# Redesigning a nanobody against a CI repressor domain protein

Our target was the bacteriophage CI repressor N-terminal domain-containing protein from a Nitrospinota bacterium.

Target sequence: MNTVKPAIRSAKLKTFKERLQYLIGDTKPYAWCKQVGIEKGLFQYYWQKGKIPKYENLLKIRNHTGCSLDWLMSGDGDPYPDRVEDMEAAVKKLTGHIDDQIDRLERMIDRLAKLKSKAEGLRKRR

Starting nanobody, numbered sequentially rather than by an antibody scheme: QVQLVETGGGLVQPGGSLRLSCTASGFTISDNLATWYRQAPGKQRELVAVISSDGDETNYTDSVRGRFTISRDNTKNMVYLQMNSLKPEDTAVYYCNVQAEFSWGQGTQVTVSS

Modelled complex:
Amino acid sequence: MNTVKPAIRSAKLKTFKERLQYLIGDTKPYAWCKQVGIEKGLFQYYWQKGKIPKYENLLKIRNHTGCSLDWLMSGDGDPYPDRVEDMEAAVKKLTGHIDDQIDRLERMIDRLAKLKSKAEGLRKRR
Amino acid sequence: QVQLVETGGGLVQPGGSLRLSCTASGFTISDNLATWYRQAPGKQRELVAVISSDGDETNYTDSVRGRFTISRDNTKNMVYLQMNSLKPEDTAVYYCNVQAEFSWGQGTQVTVSS
């Protein structure tokens, strides 16, 4: 389960530095870089100076956060297109199925009540 | 000395408004993302609003969208949160964060009660 999930989808952030700061969130930056597996001295250049990491370290950031590398590098799109959208879509789909089943049950209850009333009327004729 | 100081909180009735300010000293906020968080008693800190370094782009958590406005003045080294149409559920300590330095202030208490 991904524990680094912001409640807000990203604003359009123009710089890599800002997008990295968005991913770090309210976590202490040097604790965050330890979690990601990037050496502190090197991470300082990314976080404070906005230096673009080499590909290996971009993958470490992606693997830890689940972010889109296209978003991280360009700023376009959703920072968490797969994980957040997948969870939200799954919850929405399940909620919709539950609502549909409730609606079906309510309609069945109404139909049964009408049939029961008709059956009682027919018995009384005999 | 690097410091963030939040001010502007207080007691307000539902439907009221408050304007929070965050003053940074010891570093400049330019070129850095700024955010507001809040923490209600017994709950985890949640992200409320975010603003890009130049102020052009903002976003909000769904529960405050349309009621709260984040802004910044890089020349004054300040971040703001205008809170309108306040509800009891907005009661919390509000914190600003600017990632240029790792620092949290004491926050400012917002209490919405009739």

Every structure and binding change here was a computational prediction, not an experimental observation.

## Trial 1: E57S and F102Y

In the presence of E57S and F102Y, predicted binding appeared enhanced. In the binder's CDR2, Glu57 had rested against target Lys12; serine kept that contact and hydrogen-bonded to its backbone. In CDR3, Tyr102 lay against target Lys28 and Pro29, as phenylalanine had, but also touched Thr27 and bonded to the Asp26 backbone. Either new hydroxyl may have helped by satisfying exposed backbone. Both substitutions entered the working design.

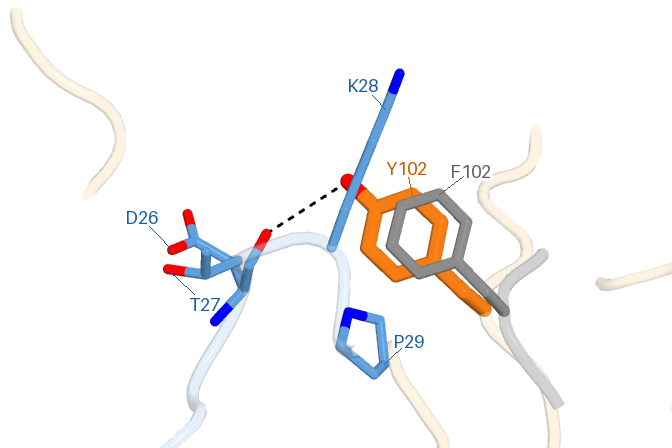
F102Y is shown with the old side chain in gray, the new one in orange, and target Asp26, Thr27, Lys28 and Pro29 in blue. Here and below, any dashes link polar atoms that lie close in one sampled model; some don't hold up in repeat predictions, and the text doesn't count them.

## Trial 2: N32Q, N59Y and Y102D

Next came N32Q, N59Y and Y102D, which diminished modelled binding. The nanobody docked differently. Its residue 59 left target Ile8 and Arg9 for another surface, around Tyr55, Leu69 and Asp70. Binder position 32 lost its hydrogen bond to target Gln21, and aspartate at 102 kept none of the tyrosine's contacts. The new surface apparently did not repay those losses.

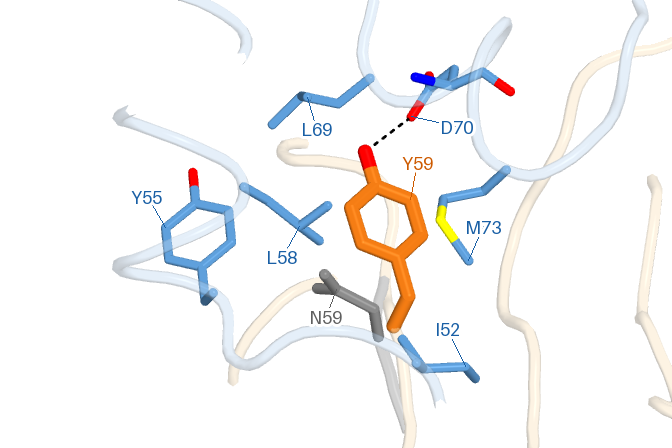
N59Y is shown near target Tyr55, Leu58, Leu69, Asp70 and Met73, with the old binder superimposed on the new pose.

## Trial 3: D31P, S52F and S57N

The predicted effect of D31P, S52F and S57N was much weaker binding. Binder Asp31 and Ser52 had only grazed the target, while Ser57 had bonded to the target's Lys12 backbone. The variant could not be placed reliably, so we can only speculate that phenylalanine crowded the interface or proline strained CDR1.

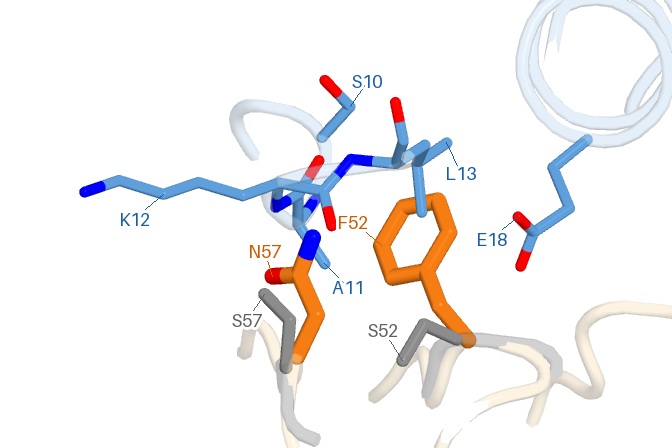
S52F and S57N are overlaid on the earlier pose, beside target Ser10 through Leu13 and Glu18.

## Trial 4: S52M, N59F and N97L

With S52M, N59F and N97L in place, computed binding fell sharply. Binder Asn59 had touched target Ile8 and bonded to the Arg9 backbone, whereas the other two positions had made little contact. All three became more hydrophobic, and no dependable complex emerged. Excess bulk in CDR2 was one possible cause.

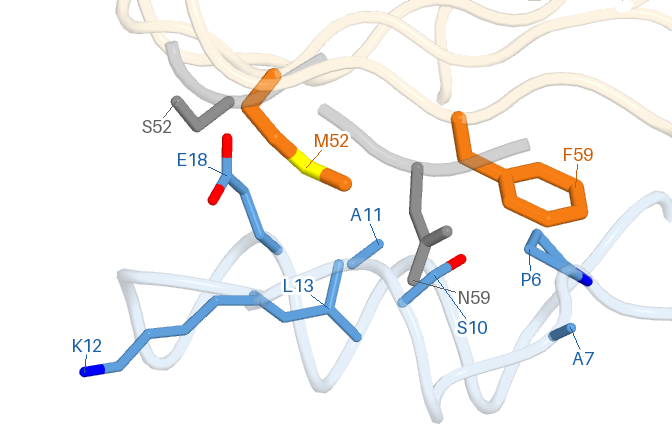
N59F and S52M are shown with target Pro6, Ala7, Ser10 through Leu13, and Glu18.

## Trial 5: L33I and S57E

Against a variant carrying L33I and S57E, the working design was predicted to remain the better binder. Like leucine, isoleucine at binder position 33 met target Gln21 and Tyr22, but it traded Leu13 for Glu18. Branching nearer the backbone may have spoiled a hydrophobic fit. Meanwhile, restoring glutamate at 57 removed the bond to the target's Lys12 backbone, so either substitution could have been responsible.

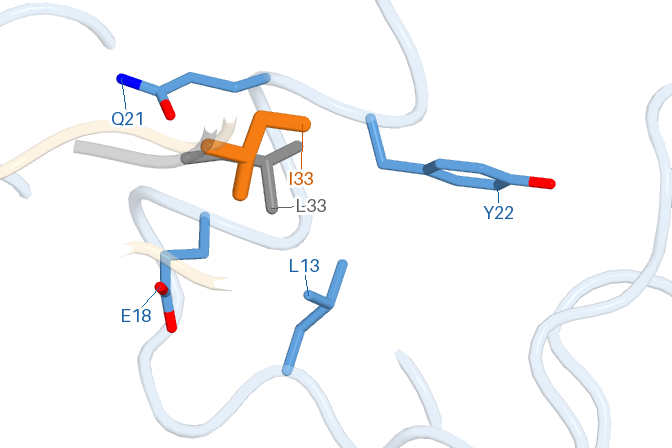
L33I is shown among target Leu13, Glu18, Gln21 and Tyr22.

## Trial 6: D54N and D56A

On this prediction, D54N and D56A made binding far weaker. Both binder aspartates had formed salt bridges with target Lys14, and with their charges gone, the nanobody found no convincing position. Since asparagine is about the size of aspartate, lost charge was a plausible explanation, although we cannot say which position mattered more.

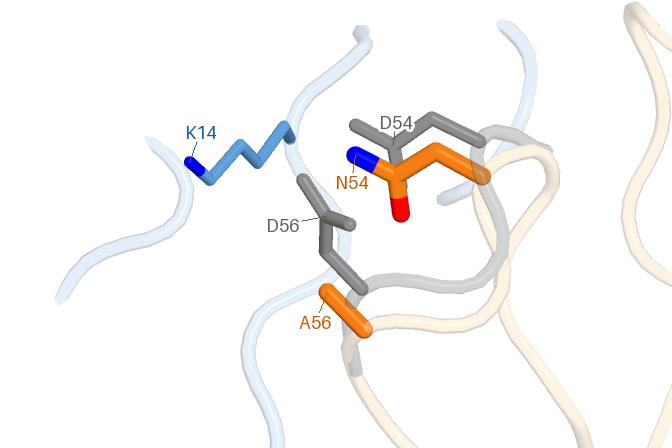
D54N and D56A are shown beside target Lys14.

## Trial 7: S53R, S57Y and Y102H

In the presence of S53R, S57Y and Y102H, modelled binding appeared greatly diminished. Binder Arg53 kept the backbone bond to target Glu18 but lost serine's side-chain bond. Tyrosine at 57 spread along target Ala11 through Leu13, bonding to the backbone of Ser10 instead of Lys12. The nanobody shifted, its His102 made no lasting contact, and its Asn59 released target Arg9. Perhaps the larger CDR2 residues had levered it out of place.

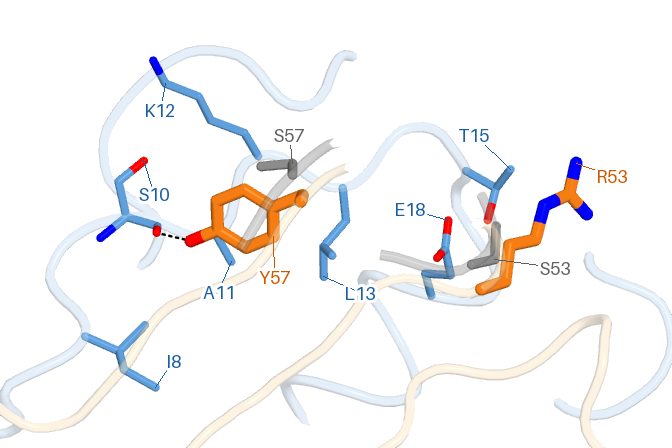
S57Y and S53R are shown with target Ile8, Ser10 through Leu13, and Glu18.

## Trial 8: S53A, N59V and E101G

This trial examined S53A, N59V and E101G, and predicted binding was enhanced by them. Binder Ala53 still held target Glu18 through its backbone, suggesting that the serine hydroxyl was dispensable. Valine at 59 gave up the bond to target Arg9 but nestled against the nonpolar Ile8 and Ala11.

At binder position 101, glutamate had lacked a steady partner, whereas glycine paired backbone to backbone with target Gly25 and Thr27, perhaps because it could approach more closely. Elsewhere, binder Asp31 gained a salt bridge to target Lys17, while binder Tyr102 left target Asp26 through Lys28. All three substitutions joined the working design.

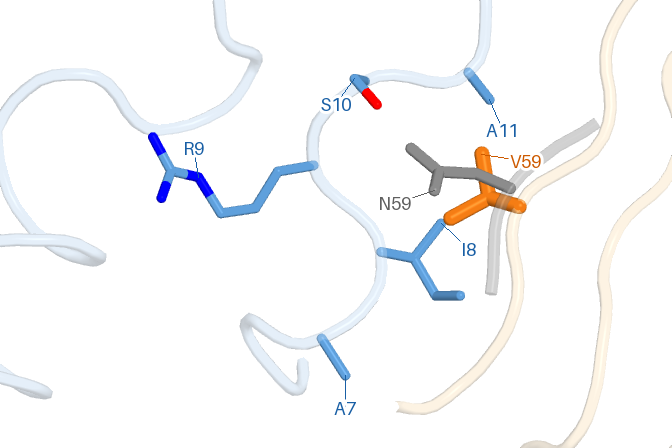
N59V is shown against target Ala7 through Ala11.

## Trial 9: L33G, A53I and S57P

The expected effect of L33G, A53I and S57P was a large loss of binding. No trustworthy arrangement emerged, but the old contacts offered clues. Glycine removed the binder side chain that had lain against target Leu13, Gln21 and Tyr22. Isoleucine added bulk beside target Glu18, and proline could not donate a hydrogen bond to the Lys12 backbone.

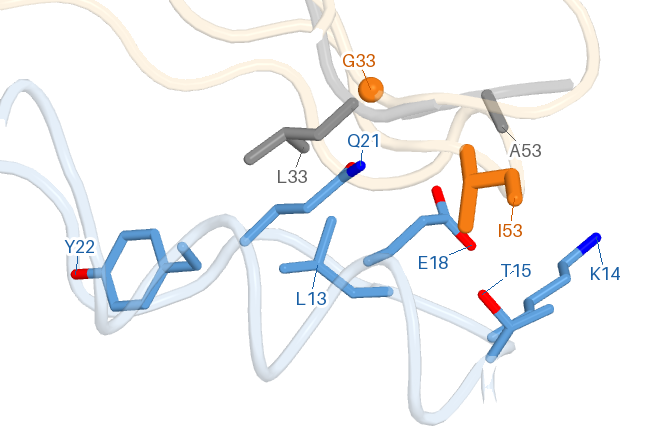
L33G and A53I are overlaid on the earlier pose, near target Leu13, Glu18, Gln21 and Tyr22.

## Trial 10: L33Q, D56R and Y102Q

With L33Q, D56R and Y102Q in place, predicted binding dropped steeply, and the docking became uncertain. Each substitution offered a possible reason. Glutamine made binder position 33 polar, arginine put a positive charge where aspartate had paired with target Lys14, and binder position 102 lost the ring that by now leaned on target Pro29, Tyr30 and Trp47.

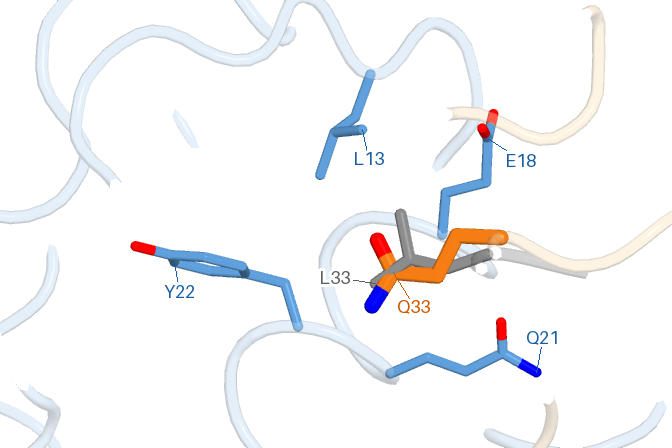
L33Q is superimposed on the earlier pose, among target Leu13, Glu18, Gln21 and Tyr22.

## Trial 11: L33R, S57R and A100G

Set against L33R, S57R and A100G, the working design remained by far the better predicted binder. The variant had no credible placement. Its long, charged arginines may have suited neither the leucine's site beside target Leu13 nor the serine's beside Lys12. Glycine at binder position 100 also removed the methyl group of an alanine that had touched target Ile24.

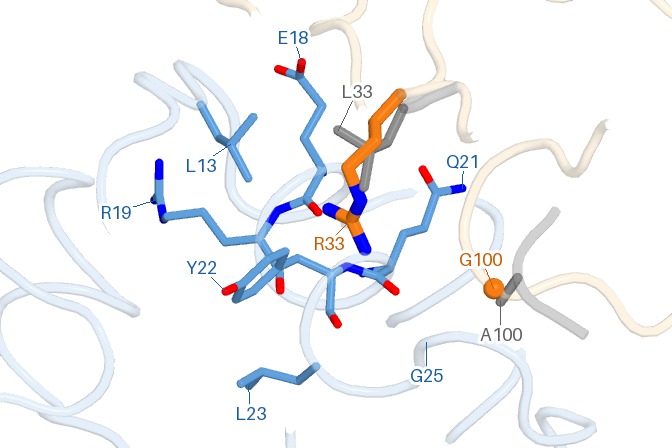
L33R and A100G are overlaid on the earlier pose, with target Leu13, Glu18, Gln21, Tyr22 and Gly25.

## Trial 12: S52G, Q99R and G101V

On this prediction, S52G, Q99R and G101V made binding much weaker. Binder position 52 remained a marginal contact, but Arg99 only brushed target Trp47, where glutamine had packed. Valine at 101 lost the backbone pairing with target Gly25 and Thr27, perhaps because a branched residue could not adopt glycine's conformation. The salt bridge to target Lys17 disappeared too.

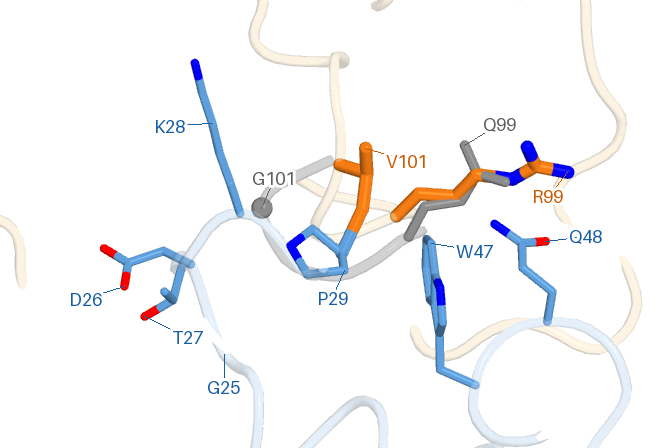
Q99R and G101V are shown near target Gly25 through Pro29, Trp47 and Gln48.

## Trial 13: V50W, A100E and Y102R

In the presence of V50W, A100E and Y102R, computed binding appeared severely diminished. A bulky tryptophan replaced the valine beside target Ile8, and charged residues replaced those against target Ile24, Pro29, Tyr30 and Trp47. Charge probably suited that largely nonpolar patch poorly, though there was no reliable structure to check.

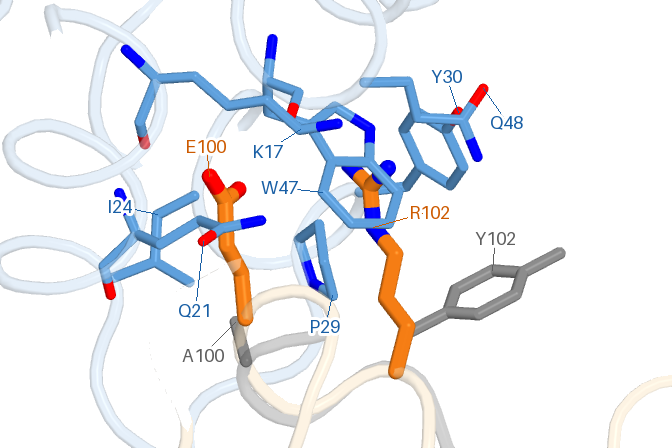
A100E and Y102R are placed on the earlier pose, near target Ile24, Pro29, Tyr30 and Trp47.

## Trial 14: N32L, L33R and S57I

Here the substitutions were N32L, L33R and S57I, and they greatly diminished predicted binding. Binder Asn32 and Ser57 had hydrogen-bonded to target Gln21 and Lys12 respectively, which their nonpolar replacements' side chains could not do. Arginine again displaced the binder's Leu33. With the docking unresolved, we could not separate these effects.

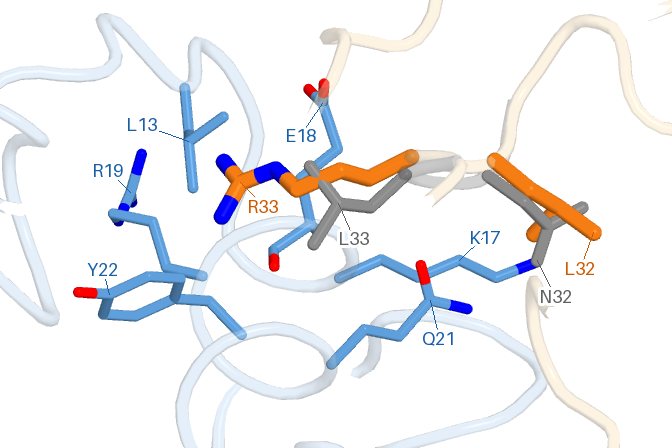
L33R and N32L are overlaid on the earlier pose, beside target Leu13, Lys17, Glu18, Gln21 and Tyr22.

## Trial 15: A100S and G101E

The modelled effect of A100S and G101E was far weaker binding. Binder residue 100 left target Ile24 and bonded through its backbone to target Gln48. Restoring glutamate at 101 undid the pairing with target Gly25 and Thr27, and the Lys17 salt bridge also went, although binder Gln99 gained contacts. Like valine before it, glutamate may have been too large for this close approach.

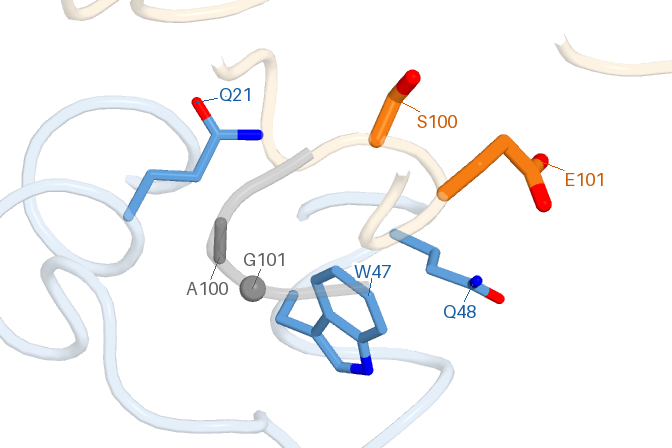
A100S and G101E are shown with target Gln21, Trp47 and Gln48, with the old binder superimposed on the new pose.

## Trial 16: V50Q, T58S and Q99L

With V50Q, T58S and Q99L in place, predicted binding rose. Binder Leu99 lay against target Trp47 as glutamine had, and may have been a better hydrophobic partner for the ring. Yet binder residue 50 lost target Ile8, serine at 58 scarcely reached target Ala11, and hydrogen bonds to the target's Gly25 and Asp26 backbones vanished. The contacts did not clearly explain the gain. All three substitutions were kept.

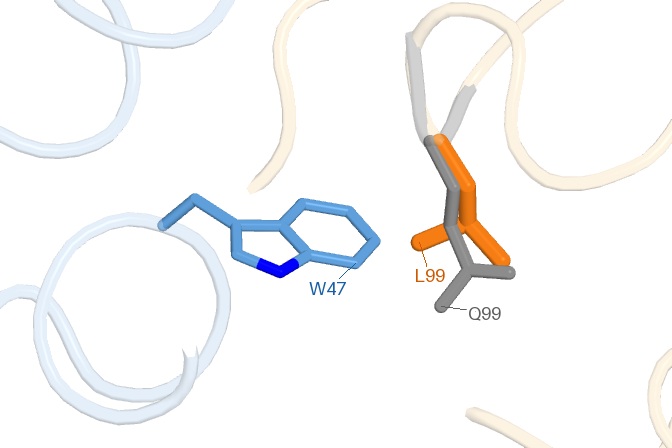
Q99L is shown beside target Trp47.

## The final design and what this target favored

The best design combined V50Q, S53A, E57S, T58S, N59V, Q99L, E101G and F102Y. It was predicted to bind far better than the start, with a confidently modelled interface.

Final sequence: QVQLVETGGGLVQPGGSLRLSCTASGFTISDNLATWYRQAPGKQRELVAQISADGDSSVYTDSVRGRFTISRDNTKNMVYLQMNSLKPEDTAVYYCNVLAGYSWGQGTQVTVSS

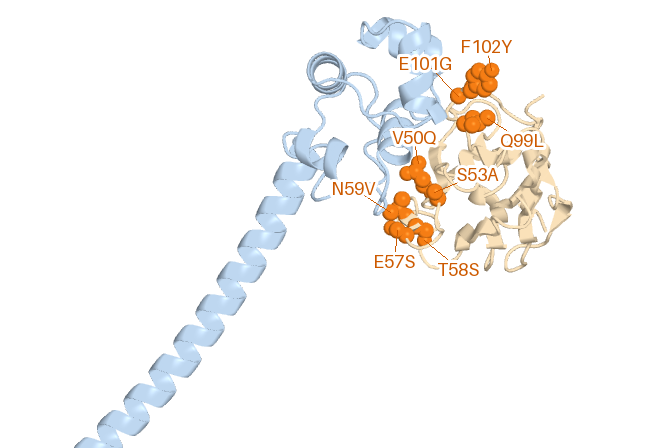
The final complex is shown with the target in pale blue, the binder in pale orange, and side chains that differ from the start as orange spheres.

So what did this target want? Substitutions always came in groups, so each preference is an inference. In the binder's CDR1, the predictions favored leucine at 33 against target Leu13, Gln21 and Tyr22, with asparagine at 32 bonding to target Gln21 and an acid at 31 facing target Lys17.

In CDR2, they favored acids at 54 and 56 for target Lys14, a small residue at 53 beside target Glu18, serine at 57 for the target's Lys12 backbone, and a compact hydrophobic residue at 59 against target Ile8. The binder's framework contributed too, with Tyr37, Arg45 and Trp104 gathered around target Asp26.

In CDR3, they favored leucine at 99 on target Trp47, alanine at 100 on target Ile24, glycine at 101 for backbone pairing with target Thr27, and tyrosine at 102 against target Pro29, Tyr30 and Trp47.

The predictions disfavored variants that replaced the binder's Leu33, removed its CDR2 aspartates, crowded its positions 52, 53 or 57, gave position 101 a side chain, or brought charge into positions 99 through 102.